A tryptophan in a loop of DNA gyrase inhibitor 2, from Dickeya dadantii, was the landmark of our target site, which also took in a helix and several other aromatic side chains. The binder was a nanobody, numbered here sequentially along its chain. Every structure and binding outcome that follows was a computed prediction, with no affinity measurement behind it.

The target: MTLRFDVAPPKKVHCLRVIGPYYQSVPDGFQKLMAWSQEQQLPWTETLAFYWDDPSETEQDQLRADVALVLPEGTAIGENTLGVREETVPGGLFAVLHTIVSNGEFAKAWNELYDLIAQNGYKPARGICFESYLCDGSSGNWEIEIWQSVDPNDGAQ

The starting nanobody: QLQLVESGGGLVQAGGSMRLSCAASRNIITYYMGWHRQAPGKQRELVAKIFFPFIYYADSVKGRFTISRDNTKNTVYLQMNSLKVEDTAVYYCAAYDVTSDSDYWGQGTQVTVSS

Predicted complex (target, then binder):
């Protein structure tokens, strides 16, 4: 696993809101979004997930996430009843953890990222965080990046 | 119509290994792909599933079985290691399409683990 800090440009994504238990809603959303994109003959280059609610603080049926694809430049959204929207992921300074997740242990990866952010003199910023999936499960393990917007820690020396 | 064909089953000694394959008639990247099994006198149970971005394993097979896929060959695999007599079952490949709420099943392949 590898930590880096990147200044990234804004990124256009096509996304779909899902609501419900994340383990159910997120895969369902990706299947629908990928099928929609494939039917339009729009190959994607990146897959992202945004988790907006904390399961410890929000009822399972109310948990919100967005699933997203990066589609070819200049893609126009056609008629869709699915509710796909174009959004811009803001640019800025990010901490990025590149890692492999086994057995669905995503929470451990996030905890490690936050520890490393603090150890390197940064703090999570009020901005955006997301998971980027670098593989399709072909190896039985998930290679991912975890992106968290950060600011320098004012109290760090 | 998505079609699934399993292969690789047979007889194996306890402690041995076996790999099952499931060939699909079309691209599988957008489907939930999984393996179920049905032992004699038991109900069919989910063994493993790829449902991007997650993978599921039944507790009884965790650490011994690995699901994987090759999207260029439209094929899903189940690598079974450290096999036990209780793994004896007919193994079914399954695909699920959320958008049509449709299940697709193979005909199954027998796995027999002898002591």
């Amino acid at each position: 696993m590898t930590l880096r800090f990147d200044v990234a440009p804004p990124k256009k994504v096509h996304c779909l809101r899902v609501i419900g238990p994340y383990y159910q809603s997120v895969p369902d959303g990706f299947q629908k979004l990928m099928a929609w994109s494939q039917e339009q003959q729009l190959p994607w280059t990146e897959t992202l997930a945004f988790y907006w609610d904390d399961p410890s603080e929000t009822e399972q049926d109310q948990l919100r996430a967005d699933v997203a694809l990066v589609l070819p430049e200049g893609t126009a959204i056609g008629e869709n009843t699915l509710g796909v929207r174009e959004e811009t992921v803001p640019g800025g300074l990010f901490a990025v953890l590149h890692t492999i997740v086994s057995n669905g242990e995503f929470a451990k990866a996030w905890n490690e990222l936050y520890d490393l952010i603090a150890q390197n003199g940064y703090k999570p910023a009020r901005g955006i965080c997301f998971e980027s999936y670098l593989c399709d499960g072909s190896s039985g393990n998930w290679e991912i990046e975890i992106w968290q917007s950060v600011d320098p820690n004012d109290g760090a020396q | 119509q998505l079609q699934l064909v399993e292969s690789g089953g047979g007889l194996v000694q306890a402690g041995g290994s076996m790999r099952l394959s499931c060939a699909a008639s079309r691209n599988i990247i957008t489907y939930y792909m999984g393996w179920h099994r049905q032992a004699p006198g038991k109900q069919r149970e989910l063994v493993a599933k790829i449902f991007f971005p997650f993978i599921y394993y039944a507790d009884s097979v965790k650490g011994r079985f690995t699901i994987s896929r090759d999207n260029t060959k439209n094929t899903v695999y189940l690598q079974m290691n450290s096999l036990k007599v209780e793994d004896t079952a007919v193994y079914y490949c399954a695909a699920y399409d959320v958008t049509s709420d449709s299940d697709y099943w193979g005909q199954g392949t027998q796995v027999t683990v002898s002591s």

Round one made the nanobody replacements Thr30→His + Pro53→Met. Thr30, in CDR1, had hydrogen-bonded through its backbone to target Gln31 and touched Met34 and Ala35, while Pro53, in CDR2, sat among target Val26, Pro27, Phe30 and Tyr133. The calculation strongly disfavored the pair. No reliable pose emerged, perhaps because the larger side chains crowded the interface.

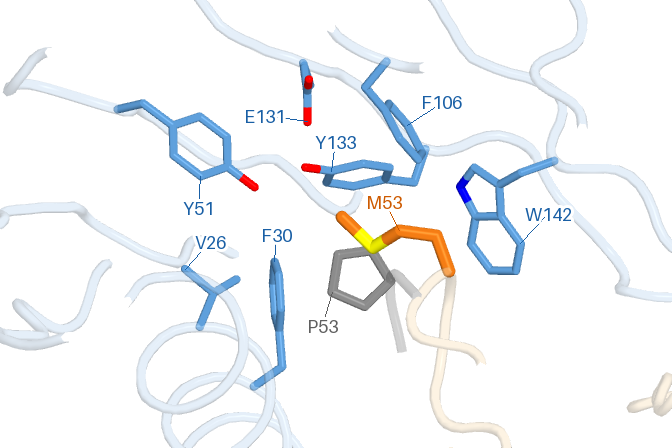
Pro53→Met, with the old side chain gray, the new one orange, and target residues including Phe30, Tyr133 and Trp142 blue. Each close-up shows one of several predicted models, with close polar atoms joined by dashes; only those that persist from model to model count as bonds in the text.

Round two tried Pro53→Gly + Tyr96→His, changing that same proline and a CDR3 tyrosine whose backbone bonded to target Gln31. This too was heavily disfavored, and the complex could not be placed with confidence. Glycine may have loosened the loop and left hydrophobic surface uncovered.

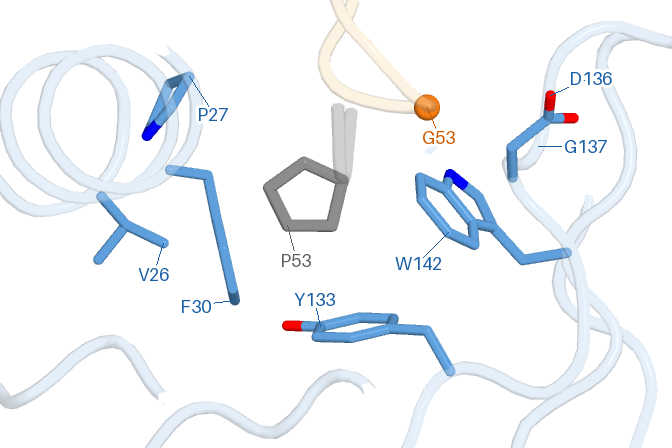
Pro53→Gly near target Val26, Pro27, Phe30 and Tyr133.

In round three came Phe54→Ile + Val98→His. Phe54 had rested against target Tyr23, Val26, Pro27 and Phe106, and Val98 against target Asp28 and Gln31. The starting design was favored by a wide margin. Losing the phenyl ring was a plausible cause, but there was no dependable pose to confirm it.

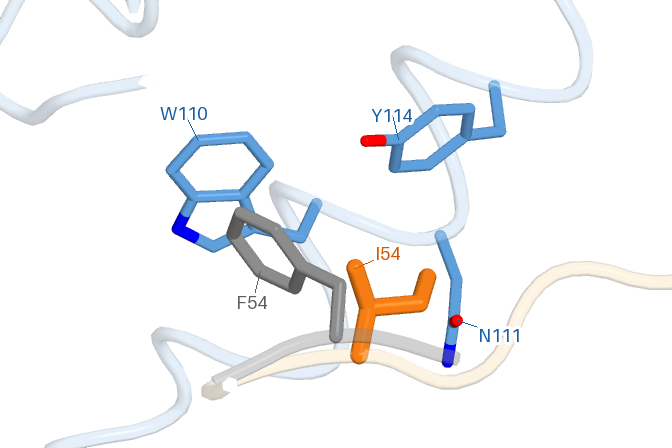
Phe54→Ile, with the old binder laid onto the new pose, near target Trp110, Asn111 and Tyr114.

Round four combined Ile29→Tyr + Val98→His, repeating the histidine and replacing an isoleucine that touched target Trp44. The calculation sharply disfavored it. The binding geometry was uncertain, so contacts offered no explanation.

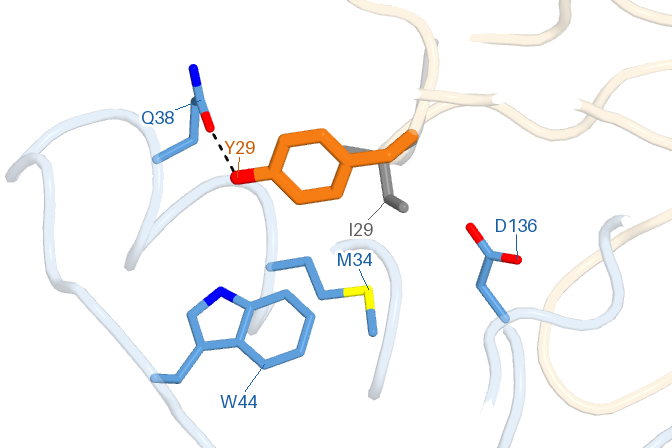
Ile29→Tyr near target Met34, Gln38, Trp44 and Asp136.

Round five brought Ile29→Asp + Thr99→Val, at positions touching target Trp44 and Lys32 respectively. It was strongly disfavored, again without a trustworthy pose. A charge beside the tryptophan may have been costly to shield from water.

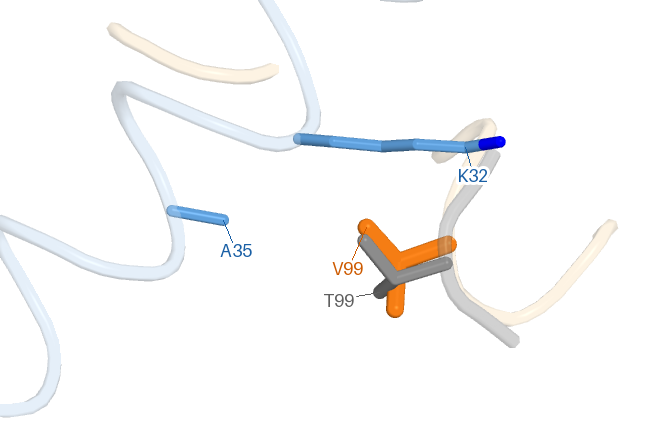
Thr99→Val beside target Lys32 and Ala35.

Round six tested Thr30→Ile + Tyr32→His. Thr30 lay along the target helix, and Tyr32 hydrogen-bonded to target Pro27 and Asp28 while touching Gln31. The calculation was indifferent, so the starting design stayed. Ile30 kept the threonine's contacts and His32 bonded to target Asp28 and Gln31, though hydrogen bonds lost at binder Asn71 and Val98 may have offset any gain.

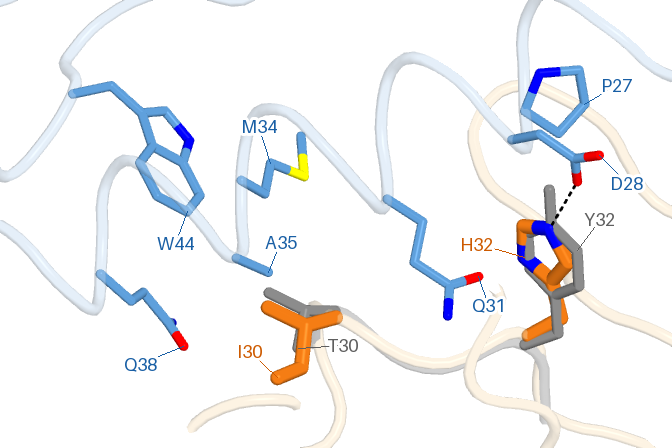
Thr30→Ile + Tyr32→His near target Asp28, Gln31, Met34 and Ala35.

For round seven, the replacements were Ile55→Met + Tyr56→Asp. Ile55 had touched target Gly140 and Trp142, whereas Tyr56 had no steady partner. Neither favored nor disfavored, the pair was dropped. Met55 also reached target Gly137 and Asn141, and Asp56 grazed target Tyr23, suggesting that wider contact alone was not enough.

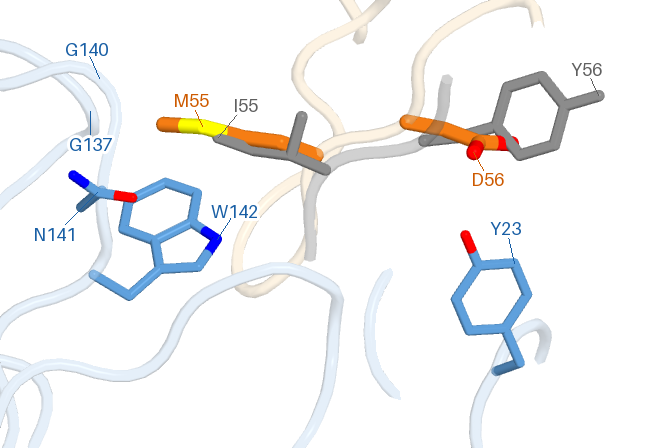
Ile55→Met + Tyr56→Asp near target Tyr23, Gly140, Asn141 and Trp142.

Round eight introduced Pro53→Val + Val98→His. The proline had faced target Val26, Pro27, Phe30 and Tyr133, and the valine target Asp28 and Gln31. This was favored by the calculation and became the best design so far. Val53 met target Phe106, Tyr133 and Trp142, binder Phe51 gained target Phe30 and Gln31, and His98 kept only the backbone bond to target Gln31. A compact, branched side chain probably suited that aromatic cluster, although the round did not isolate it.

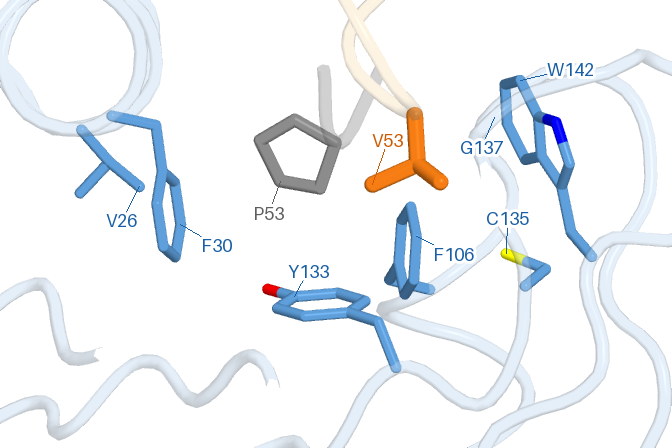
Pro53→Val among target Phe30, Phe106, Tyr133 and Trp142.

On that new background, round nine made Phe54→Pro + Asp97→Asn. Phe54 now lay on target Val26, Pro27 and Phe30, and Asp97 only brushed target Gln31. The result was heavily disfavored, with no credible pose. Proline removed the phenyl ring and may also have distorted CDR2.

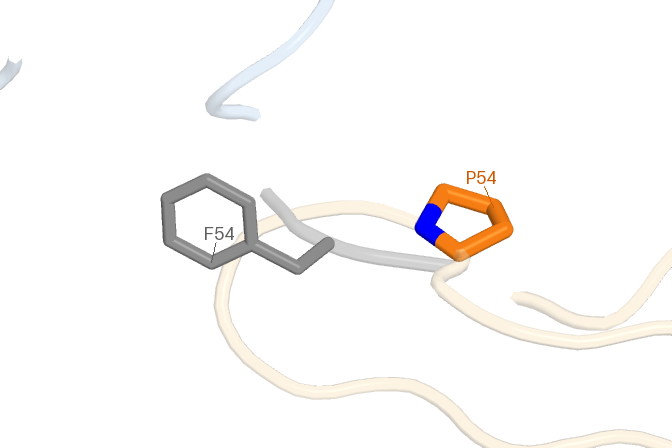
Phe54→Pro, with the old binder laid onto the new pose and no target residue close enough to draw.

Round ten used Phe54→Val + His98→Ala, changing the same phenylalanine and the histidine whose backbone held target Gln31. The calculation strongly disfavored it. Val54 reached only target Pro27, and Ala98 scarcely met target Gln31. Valine seemed too short to cover the patch that phenylalanine had spanned.

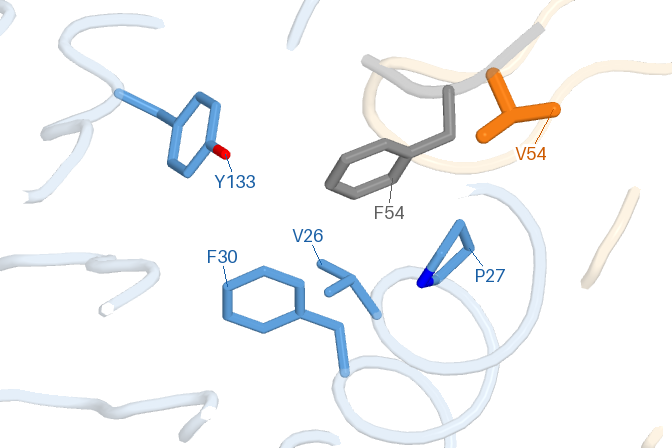
Phe54→Val near target Val26, Pro27, Phe30 and Tyr133.

Round eleven made His98→Val + Thr99→Val, where the histidine bonded to target Gln31 and the threonine touched target Gln31 and Lys32. The calculation favored this pair, and both were carried forward. Val98 retained the backbone bond, both valines leaned on target Lys32, and binder Asp97 gained a hydrogen bond to target Gln31. The valines may have suited the hydrocarbon stem of the lysine.

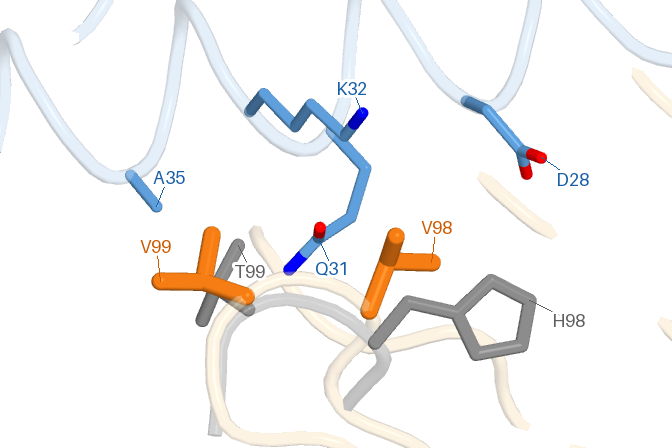
His98→Val + Thr99→Val beside target Asp28, Gln31, Lys32 and Ala35.

In round twelve, Thr30→Ser + Asp97→Glu altered two hydrogen-bond partners of target Gln31, with the threonine also touching target Met34, Ala35 and Gln38. The outcome was about level, and neither was kept. Ser30 preserved most contacts and bonded to target Gln38, while Glu97 lost the aspartate's bond, possibly an even trade.

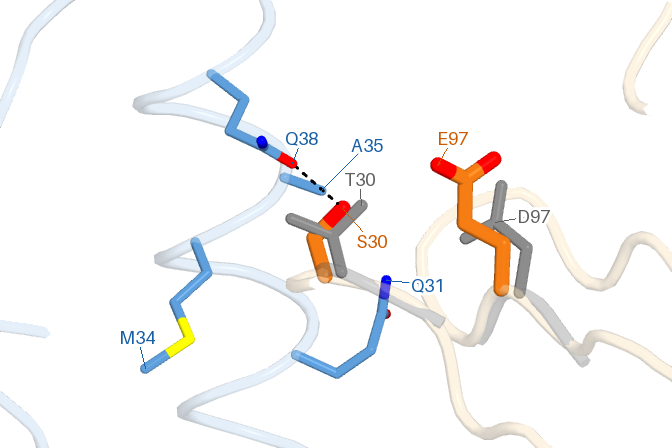
Thr30→Ser + Asp97→Glu near target Gln31, Met34, Ala35 and Gln38.

Round thirteen tried Tyr32→Lys + Val98→Ala. The tyrosine had touched target Pro27 and Gln31 and bonded to Asp28, and the valine had engaged target Gln31 and Lys32. The calculation showed no real preference, leaving the best design so far unchanged. Lys32 of the binder formed a salt bridge with target Asp28, perhaps balancing CDR3's lost packing against the target's own Lys32.

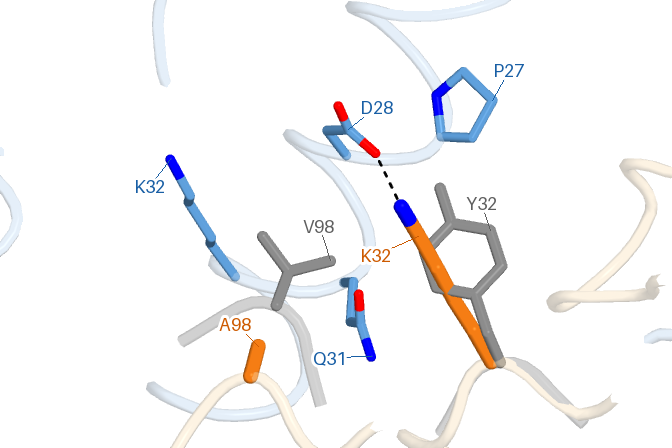
Tyr32→Lys + Val98→Ala near target Pro27, Asp28, Gln31 and Lys32.

Round fourteen paired Ile29→Leu + Asp97→His. The isoleucine by now only skimmed target Gln38 and Trp44, and the aspartate bonded to target Gln31. It was roughly a tie, and the pair was set aside. Leu29 met target Trp44 and His97 bonded to the backbone of target Gln31, but binder Thr30 lost some helix contact, which may have canceled the benefit.

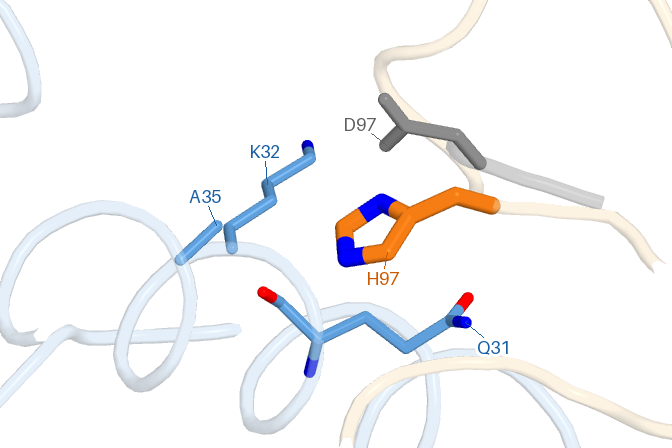
Asp97→His beside target Gln31, Lys32 and Ala35.

With Tyr32→Gln + Val53→Pro, round fifteen changed the tyrosine beside target Pro27, Asp28 and Gln31 and the valine among target Phe106, Tyr133 and Trp142. It was disfavored by a large margin. Gln32 bonded to target Asp28 and Gln31, and Pro53 made broad contact but missed target Phe106, while binder Thr30 lost its helix packing. Proline may have seated the nanobody differently, though the glutamine could have shared the blame.

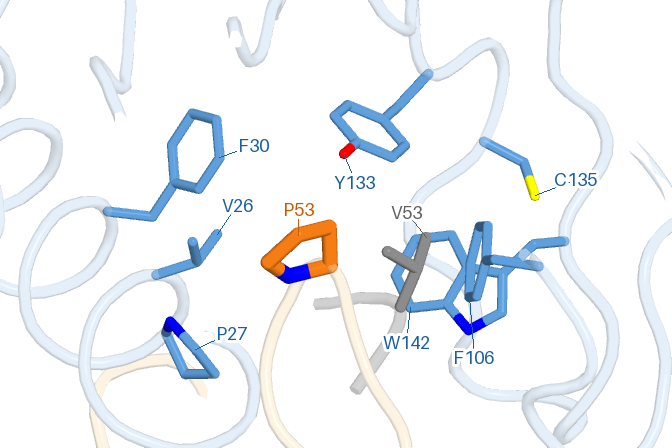
Val53→Pro among target Val26, Pro27, Phe30, Phe106, Tyr133 and Trp142.

Round sixteen made Val53→Met + Phe54→Tyr, replacing the valine in that aromatic cluster and the ring on target Val26, Pro27 and Phe30. The calculation came down heavily against it. Met53 kept the valine's partners, but Tyr54 exchanged target Phe30 for Tyr23, and binder Phe52, Ile55 and Asn71 lost contacts with the target's Asp136 or Trp142. The added bulk may have nudged CDR2 out of place.

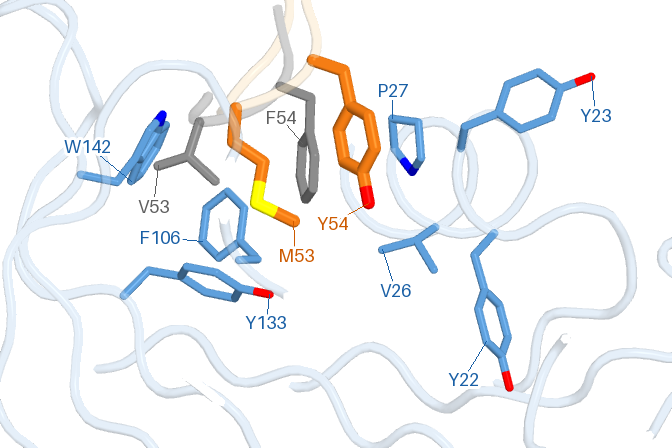
Val53→Met + Phe54→Tyr near target Tyr23, Val26, Phe106, Tyr133 and Trp142.

Round seventeen tested Tyr96→His + Asp97→Ser. The tyrosine no longer had a steady contact, and the aspartate hydrogen-bonded to target Gln31. The pair was favored by the calculation and kept. His96 made a backbone bond to target Gln31, which Ser97 only grazed, and binder Phe51 gained target Met34. Since the new bond came from the backbone, the benefit may have reflected how the loop sat.

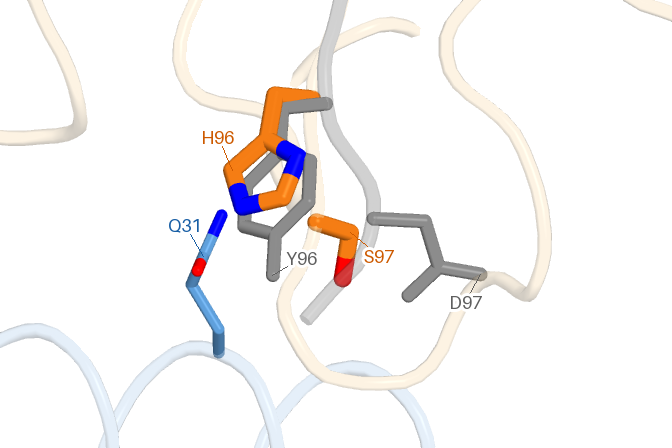
Tyr96→His + Asp97→Ser beside target Gln31.

That design was the overall best, strongly favored over the start and with a confidently predicted interface. It carried Pro53→Val + Tyr96→His + Asp97→Ser + Thr99→Val, position 98 having returned to valine.

Its sequence: QLQLVESGGGLVQAGGSMRLSCAASRNIITYYMGWHRQAPGKQRELVAKIFFVFIYYADSVKGRFTISRDNTKNTVYLQMNSLKVEDTAVYYCAAHSVVSDSDYWGQGTQVTVSS

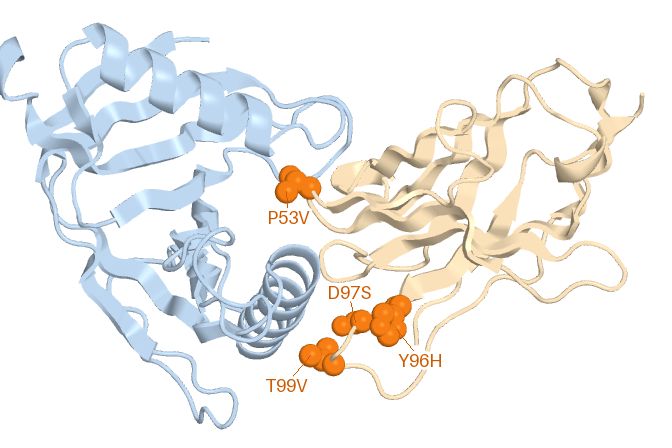
The whole final complex, with the target pale blue, the binder pale orange, and side chains that differ from the start as orange spheres.

So what did this target want from a binder? The predictions favored a hydrophobic CDR2, with Phe51 on the target helix, Phe52 between target Met34 and Tyr133, a compact Val53 against target Phe106, Tyr133 and Trp142, Phe54 across target Val26, Pro27 and Phe30, and Ile55 on the tryptophan. Around that core, they favored backbone hydrogen bonds from binder positions 30, 96 and 98 to target Gln31, and small, branched hydrophobic side chains at 98 and 99 against target Lys32. The binder's framework Arg69 and Asn71 held the target loop from Asp136 to Ser139.

The predictions tolerated serine or isoleucine at binder position 30, histidine or lysine at 32, and several polar residues at 97. They disfavored every design that gave up Phe54, put glycine or methionine at 53, or put tyrosine or aspartate at 29. Those were the choices to avoid, with the caution that each was tested alongside a second replacement.